# Side-chain preferences of a minibinder against a Stackebrandtia thioesterase-like protein

The target is a fluoroacetyl-CoA-specific thioesterase-like domain-containing protein from Stackebrandtia, possibly a single domain of it. The site comprises an exposed strand, a neighbouring helix and the loops that follow them.

Target sequence: MRDLTELDPTALQDVSGRVETIVTQADTAQSLGSGDVPVLGTPRVLALAEAAIVMSLTRRIPTTMTTVGTRVRLRHLAAVPLGRMVAARARLRGRDGNKLTFDISLVDGDNNLVADGEIERALVDRADFLTRLD

Starting minibinder, 69 residues: MTRIYELQFEINGREYEARLEIDDDDDDDRLTVTLSFGGHRAEANQPFEIESEEELQREFGPVVEILVQ

Predicted starting complex, target first:
């Protein structure tokens, strides 16, 4: 296993990202198999939060590295109906070795809180990670 | 100053056209980056860098992939 390349400490200062989308049929709990109602499904809430994290890290880590999700704490607090806007935000709280911890939140188009939580991701060497899967 | 790139992505056999805006504030060493495609928008502040369209496609592909499933 290769040692991780040292990352410049300043590359991870003030890391944040945001994604927004309109809830489609494919995003609903019904379509995702996580419920039987046509509202934004909890798995998709998580996916949007992770997209905000990935966006926040884009161009901040070398292309030889990536992050993979390791731990999630999520509260899904409100429904977002099909056709409505939802936005996810992520902010890096801190780094401990190869562990990155993010605070995340989602709001709807009226800025009502939809979800919040915490996501940990492991910063890994891309080639080493993929080699271990073989 | 705003740089605009028109990027193409192919995810699972489907093509997506995306617009990447990189907004350079001369008073700040961070760039505002906005990626837009379909009904999606992604934003972040990032350190300055100069890259080709090919590098940008490679770097922003994962965001597109997540948003389109």
């Amino acid at each position: 296993m290769r040692d991780l390349t040292e990352l410049d400490p300043t590359a991870l200062q003030d890391v944040s990202g945001r994604v927004e989308t309109i809830v489609t049929q494919a995003d609903t709990a019904q379509s995702l198999g996580s419920g039987d109602v046509p509202v934004l499904g909890t798995p998709r809430v998580l996916a949007l939060a992770e997209a905000a994290i990935v966006m926040s890290l884009t161009r901040r880590i070398p292309t030889t590295m990536t992050t993979v999700g390791t731990r999630v704490r999520l509260r899904h607090l409100a429904a977002v109906p099909l056709g409505r806007m939802v936005a996810a935000r992520a902010r890096l709280r801190g780094r401990d070795g190869n562990k990155l911890t993010f605070d995340i939140s989602l709001v709807d188009g009226d800025n009502n809180l939809v979800a919040d939580g915490e996501i940990e991701r492991a910063l890994v060497d891309r080639a080493d990670f993929l080699t271990r899967l073989d | 100053m705003t740089r605009i790139y028109e990027l193409q992505f192919e995810i699972n056999g489907r093509e997506y056209e995306a617009r990447l805006e990189i907004d350079d504030d001369d008073d700040d060493d961070r760039l505002t980056v906005t990626l837009s495609f379909g009904g999606h928008r992604a934003e972040a502040n990032q350190p300055f860098e100069i890259e080709s369209e090919e590098e940008l496609q490679r770097e922003f592909g994962p965001v597109v992939e997540i948003l389109v499933q």

None of these binders has been made or assayed, so every structure and binding effect is a prediction.

Initially, the binder's fourth strand pairs with the target's strand, binder Arg41 and Glu43 forming backbone hydrogen bonds to target Glu20 and Arg18. The binder's helix lies against target Ala51, Val54, Met55, Thr58 and Arg59. Each candidate is built on and compared with the running best, beginning with this design.

## 1. V33L + G39S + L67Q

V33L + G39S + L67Q underperforms by a wide margin in silico and is discarded. No reliable binding pose emerges. In the starting design, binder Val33 rests against target Met55, and binder Leu67 against target Val19 and Ala51. Added bulk or polarity may disturb these nonpolar contacts, but the three mutations cannot be separated.

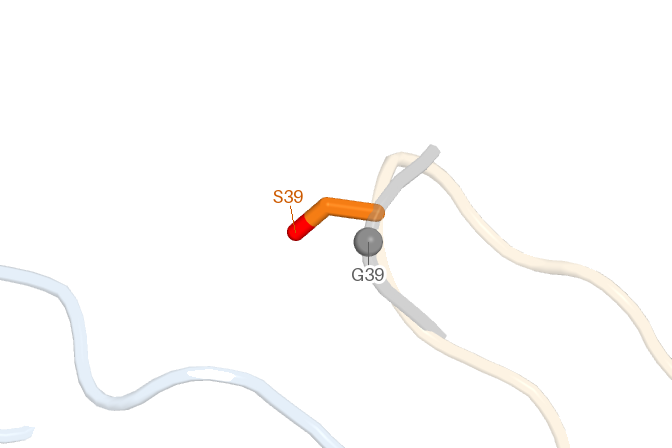
G39S, with no target residue near enough to draw; close-ups show the old side chain in gray, the new in orange and target residues in blue. Dashes in these pictures mark polar contacts in a single prediction; the text follows the consensus of the predictions, so the two can differ.

## 2. Q46N

Q46N leaves predicted affinity essentially unchanged and is not retained. The shorter amide on the binder's fourth strand gives up contact with target Arg59 but still hydrogen-bonds to the backbone of target Thr58, which may be the more important role.

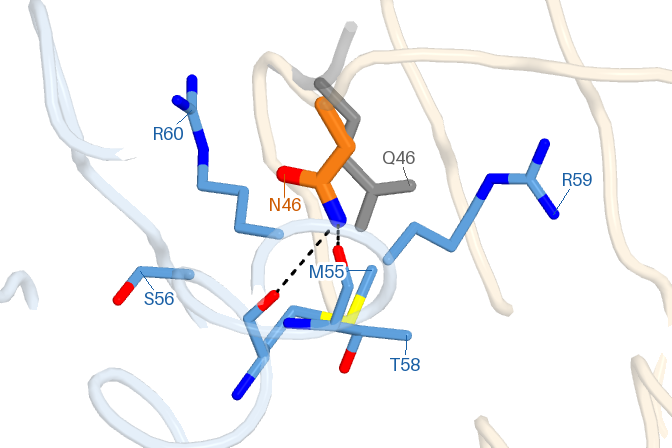
Q46N beside target Met55, Thr58 and Arg59.

## 3. G39R

G39R is predicted to boost binding and becomes the running best. Glycine in this binder loop only grazes the target. Arginine hydrogen-bonds to target Thr21 and the Ile22 backbone, lies against Thr24 and forms a salt bridge with Asp27. Its reach plausibly helps, although the gain cannot be assigned to any one contact.

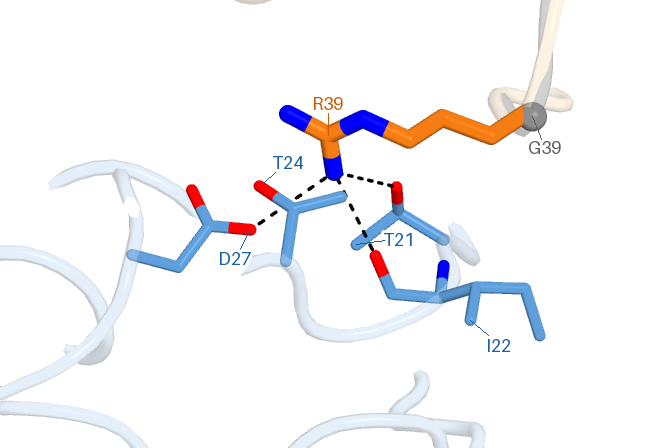
G39R with target Thr21, Ile22, Thr24 and Asp27.

## 4. R39H + H40R + E43Y

With R39H + H40R + E43Y, computed binding goes down, so all three are dropped. Binder His39 retains only contact with target Ile22. Binder Arg40 takes over the salt bridge to target Asp27 but approaches target Arg44, where repulsion may offset it. Binder Tyr43 preserves strand pairing and leans on target Arg18 and Glu20. Which mutation causes the loss is unresolved.

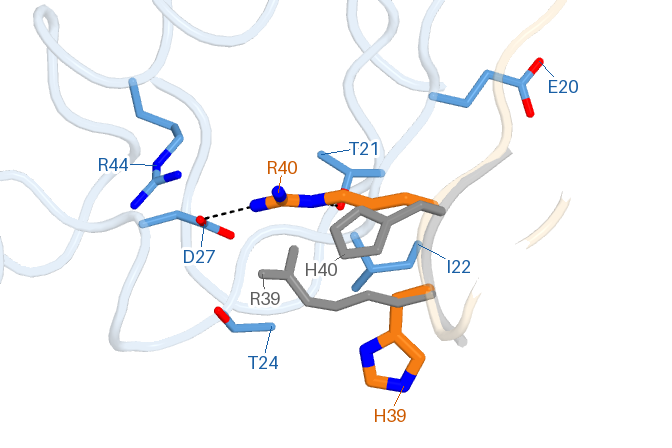
R39H and H40R near target Thr21, Ile22, Asp27 and Arg44.

## 5. R39Y + L56E

R39Y + L56E performs on a par with the running best in silico and is not adopted. Binder Tyr39 lies against target Ile22 and Thr24 without arginine's hydrogen bonds or salt bridge, suggesting that these are replaceable. In the binder's helix, Leu56 only brushes target Arg59, and glutamate finds no lasting partner.

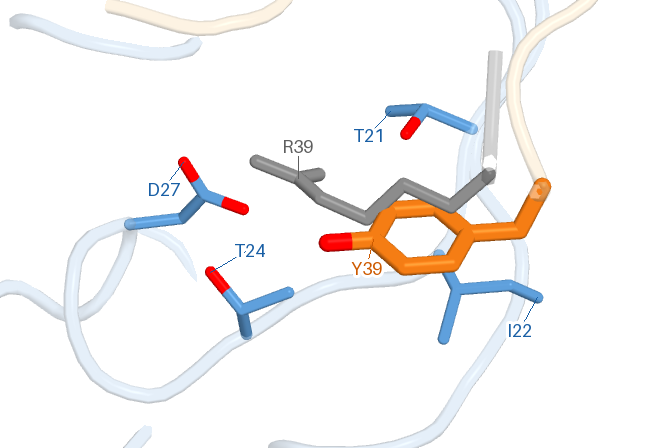
R39Y with target Thr21, Ile22, Thr24 and Asp27.

## 6. R39E + E59Q

After R39E + E59Q, predicted affinity holds steady, and the running best stays. Binder Glu39 touches only target Ile22, while binder Gln59 replaces a salt bridge to target Arg59 with a hydrogen bond. Neither original charge appears essential, though a new salt bridge between binder Glu43 and target Arg18 may compensate.

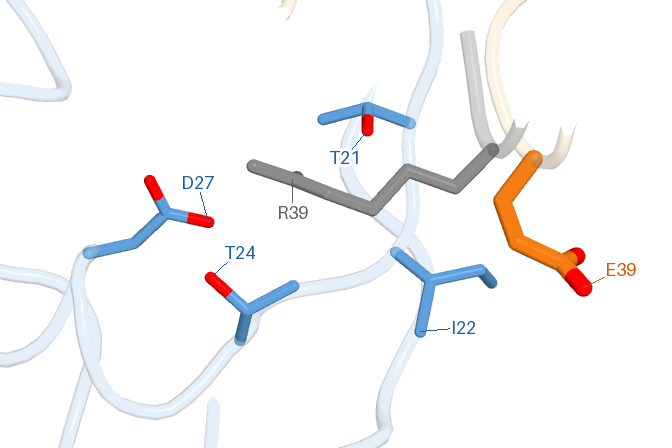
R39E near target Thr21, Ile22, Thr24 and Asp27.

## 7. Q57R + F60Y

Q57R + F60Y brings a large predicted gain, and both mutations are carried forward. Binder position 57 has no persistent target contact before or after. Binder Tyr60 covers target Met55, Thr58 and Arg59 just as phenylalanine does, its added hydroxyl perhaps suiting this partly polar surface. Elsewhere, binder Arg30 gains contacts with target Thr10 and Arg60, and binder Glu43 bridges to target Arg18. The mutated residues' own contacts do not explain the gain.

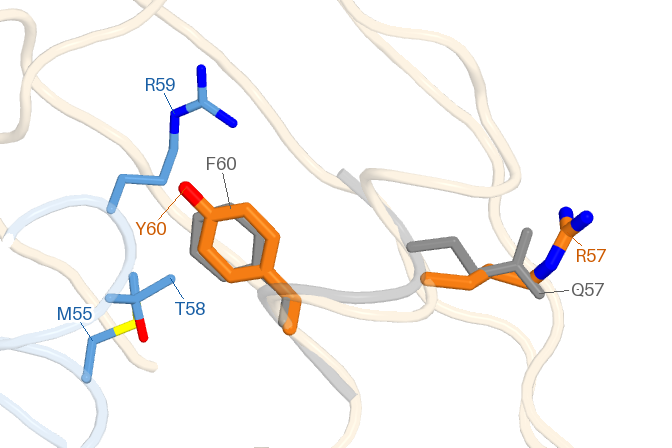
F60Y and Q57R with target Met55, Thr58 and Arg59.

## 8. R39H

R39H has no appreciable effect on computed binding and is set aside. Binder His39 rests against target Ile22 and Thr24, losing arginine's polar contacts. That histidine alone is tolerated here suggests the loss in candidate 4 involves H40R or E43Y, although the background now differs.

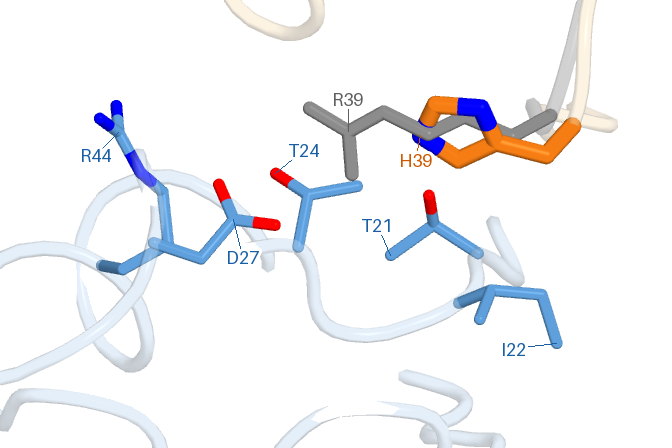
R39H near target Ile22, Thr24, Asp27 and Arg44.

## 9. Q46L

Q46L is predicted to diminish binding sharply and is rejected. In the running best, binder Gln46 hydrogen-bonds to the backbones of target Met55 and Thr58, where the target's helix gives way to a loop. Leucine cannot do so and merely contacts target Arg59. Since asparagine is tolerated, the position probably needs a hydrogen-bonding group more than a particular length.

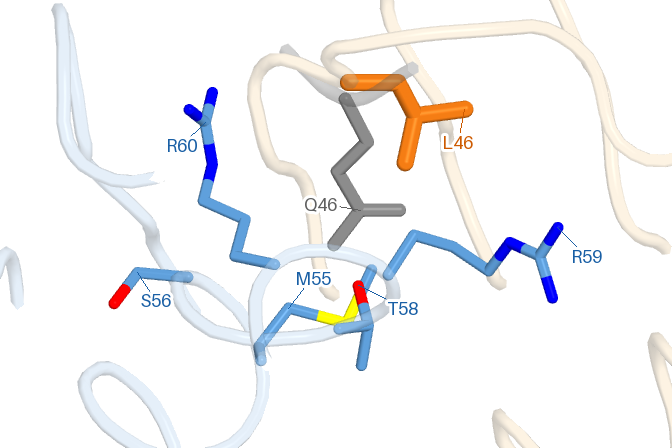
Q46L beside target Met55, Thr58 and Arg59.

## 10. P47Y

P47Y underperforms in silico, so proline remains. In this binder loop, tyrosine keeps proline's contacts with target Arg59 and Arg60, and adds contact with Ala11 and a hydrogen bond to the Thr10 backbone. Binder Arg30 loses its own bond to that residue. The extra contacts do not explain a decline; proline's rigidity may help shape the loop.

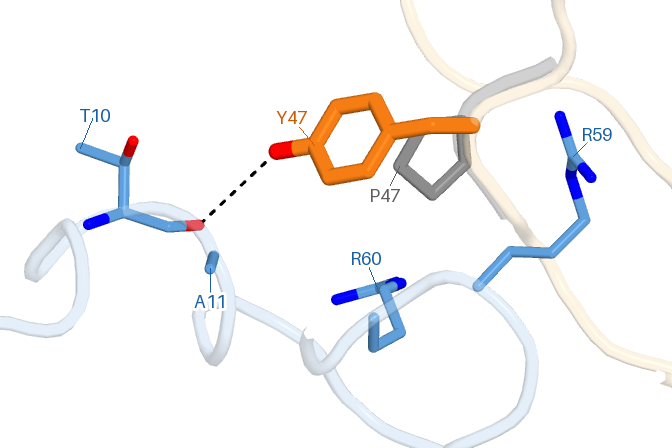
P47Y with target Thr10, Ala11, Arg59 and Arg60.

## 11. L67K

With L67K, predicted affinity decreases steeply, and the mutation is discarded. The binder no longer docks in a dependable pose. Leu67, near the end of its helix, normally sits against target Val19 and Ala51, a nonpolar patch that probably cannot accommodate a charge. This also makes L67Q a plausible contributor to the loss in candidate 1.

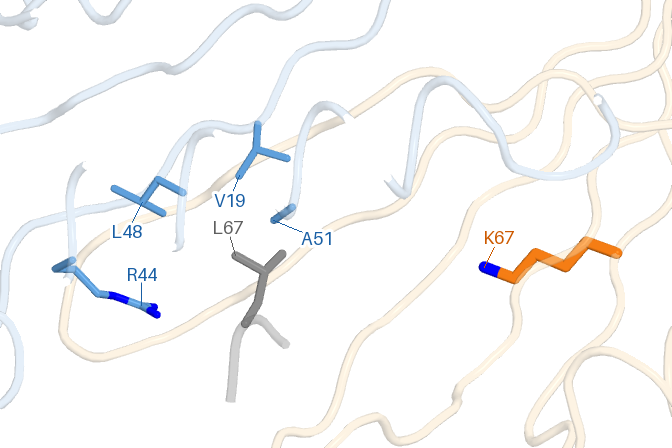
L67K, overlaid on the earlier design's pose, with target Val19, Arg44, Leu48 and Ala51.

## 12. R39Y

R39Y leaves computed binding about level and is not kept. The binder's ring again lies against target Ile22 and Thr24, and binder Ala42 regains contact with target Val19. As with histidine, surface contact seems an adequate substitute for arginine's polar network.

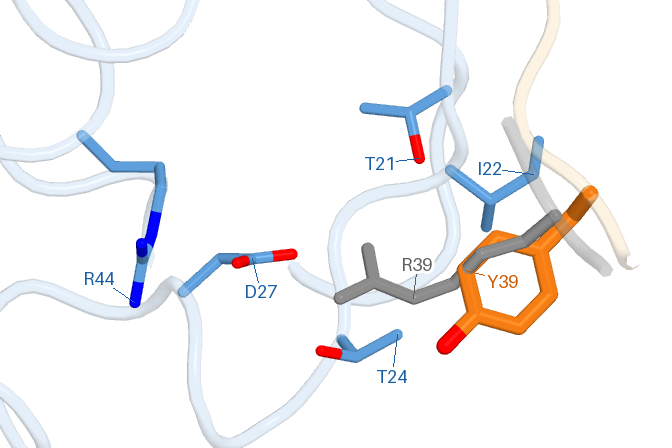
R39Y near target Ile22, Thr24, Asp27 and Arg44.

## 13. R30M + E51A + E59D

R30M + E51A + E59D outperforms the running best in silico and replaces it. Binder Met30 loses arginine's hydrogen bonds to the backbones of target Thr10 and Gln13, but stays against target Arg60 without bringing a like charge. Binder Ala51 gives up a salt bridge to target Arg59, while binder Asp59 maintains one and lies against that side chain. Relief of repulsion is a reasonable explanation, though no mutation is isolated.

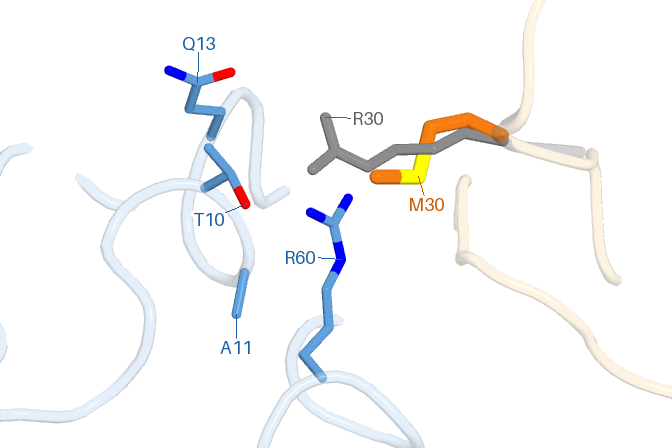
R30M with target Thr10, Ala11, Gln13 and Arg60.

## 14. V33F + R39Y

V33F + R39Y produces a large predicted loss and is abandoned. No trustworthy pose is obtained. Because R39Y is neutral in an earlier background, suspicion falls on V33F. Valine on the binder's third strand contacts target Met55, and an aromatic ring may crowd this junction or the binder's own fold.

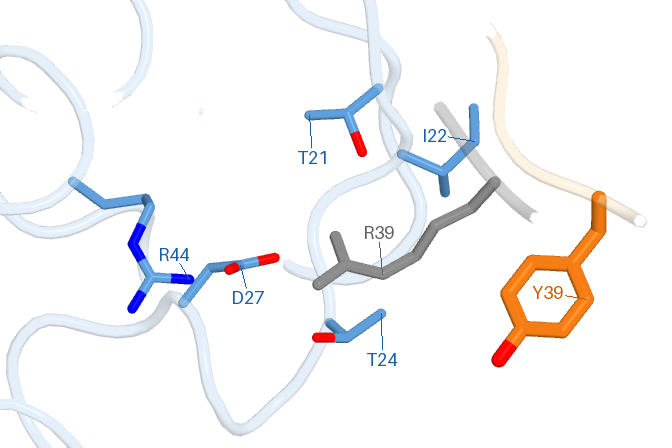
R39Y, overlaid on the earlier design's pose, near target Thr21, Ile22, Thr24 and Asp27.

## 15. R39G + A42V

R39G + A42V is predicted to bind about as well as the running best, which stands. Glycine at binder position 39 forfeits the polar network, while binder Val42 adds target Val19 to alanine's contact with Met55. Better nonpolar contact may offset the loss, or arginine may matter less in this background.

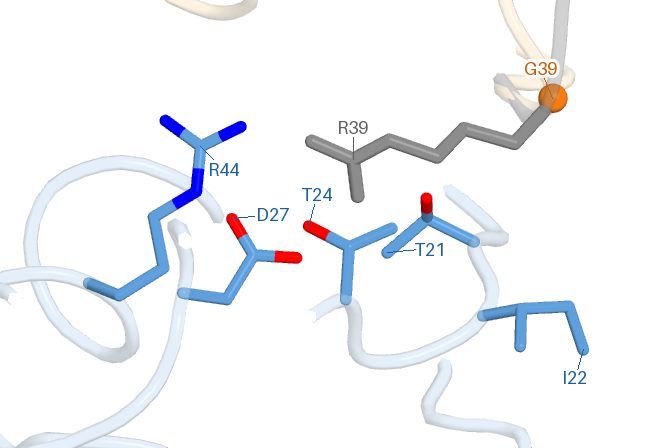
R39G near target Thr21, Ile22, Thr24 and Asp27.

## 16. M30Q + L67F

For M30Q + L67F, computed binding goes down, and neither mutation is retained. Binder Gln30 exchanges methionine's packing against target Arg60 for a hydrogen bond. Binder Phe67 keeps target Val19 and Ala51 and also reaches Leu48, but binder residues 39 and 40 lose contacts with target Thr21. The larger ring may shift the fit, though M30Q could also be responsible.

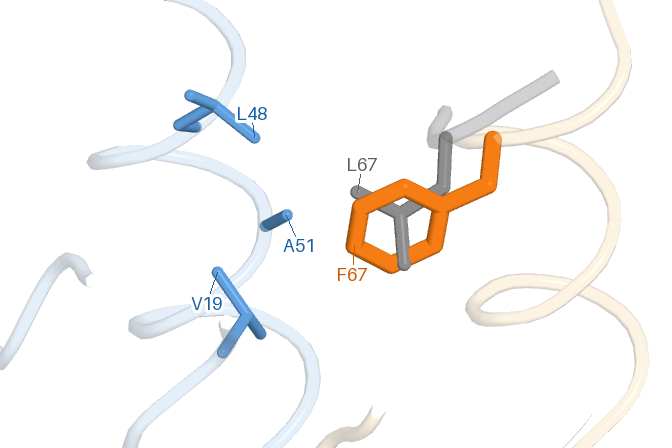
L67F with target Val19, Leu48 and Ala51.

## 17. R58H + L67A

R58H + L67A is predicted to diminish binding and is not adopted. Binder His58 removes a like charge near target Arg59, which ought to help. Binder Ala67, however, loses target Val19 and scarcely reaches Ala51. Leaving this patch underfilled is the likelier cause.

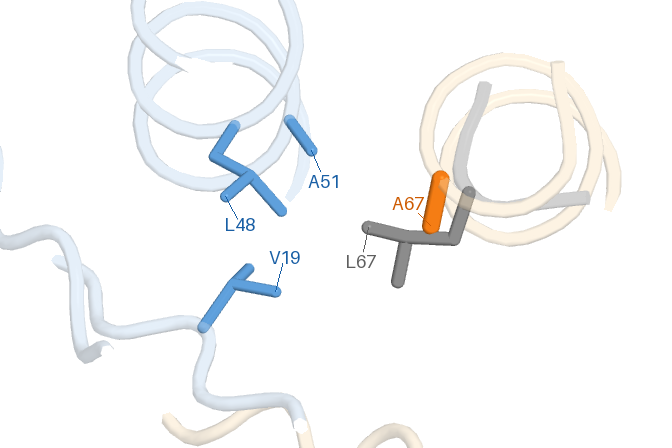
L67A with target Val19, Leu48 and Ala51.

## 18. M30L + E43K

M30L + E43K makes little difference to predicted affinity, so the running best is unchanged. Binder Leu30 only skims target Arg60. Binder Lys43 loses the salt bridge to target Arg18 but keeps the backbone pairing, suggesting that strand pairing matters more here than charge.

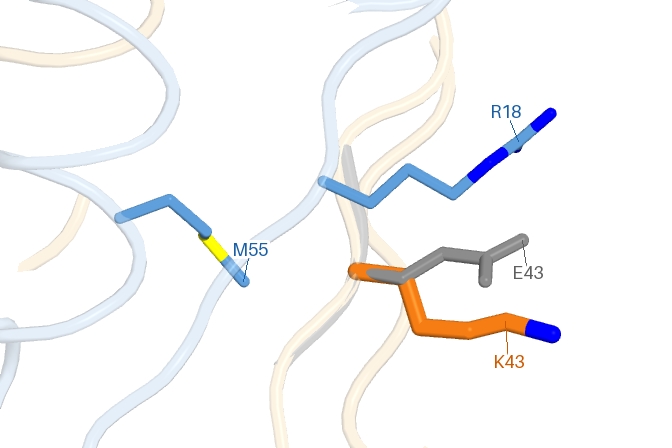
E43K with target Arg18 and Met55.

## 19. Q46I + L56N

Q46I + L56N underperforms heavily in silico and is rejected. The complex has no credible pose. Like leucine, isoleucine at binder position 46 cannot supply the hydrogen bonds to target Met55 and Thr58. Binder Leu56 is peripheral, and its replacement is tolerated in candidate 5, so Q46I is the more probable cause.

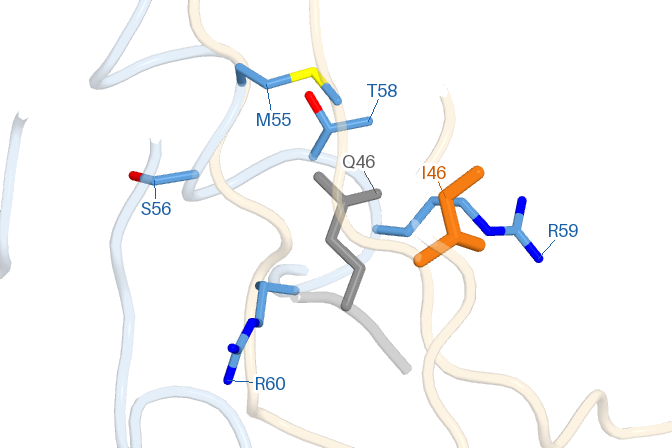
Q46I, overlaid on the earlier design's pose, near target Met55, Thr58 and Arg59.

## The resulting design

The best design overall is candidate 13, which carries R30M + G39R + E51A + Q57R + E59D + F60Y. It far outperforms the starting design in silico, and its interface is modelled with confidence.

Final sequence: MTRIYELQFEINGREYEARLEIDDDDDDDMLTVTLSFGRHRAEANQPFEIASEEELRRDYGPVVEILVQ

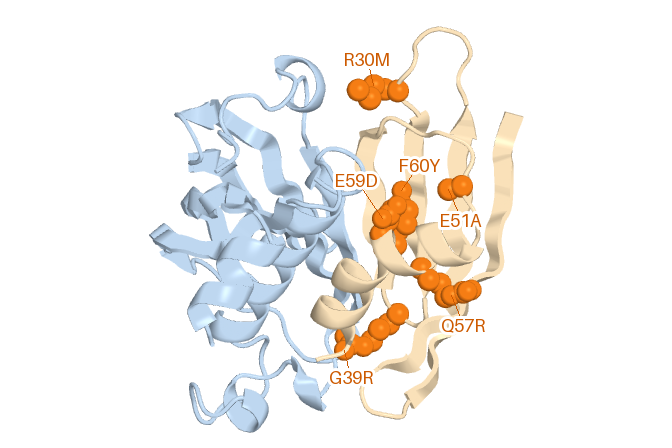
The final complex, with the target in pale blue, the binder in pale orange and side chains that differ from the start as orange spheres.

## What the target wants from a binder

The predictions favor a binder that pairs a strand with target Arg18 and Glu20 and covers the nonpolar surface of target Val19, Ala51, Val54 and Met55. Leucine is preferred at binder position 67 and valine at 33, supported by Val63 and Ile66. Binder position 46 calls for an amide that can hydrogen-bond to the target backbone around Thr58, and position 47 favors proline over tyrosine.

Around target Arg59 and Arg60, the favored design presents Tyr60, an acidic residue at 59 and an uncharged one at 30, although each arrives alongside other mutations. Arginine at binder position 39 improves on the original glycine in the predictions, but histidine and tyrosine serve about equally well.

The predictions argue most strongly against a charge at binder position 67 and an aliphatic side chain at 46. Less certainly, they discourage enlarging residue 33 or making residue 67 polar, smaller or bulkier.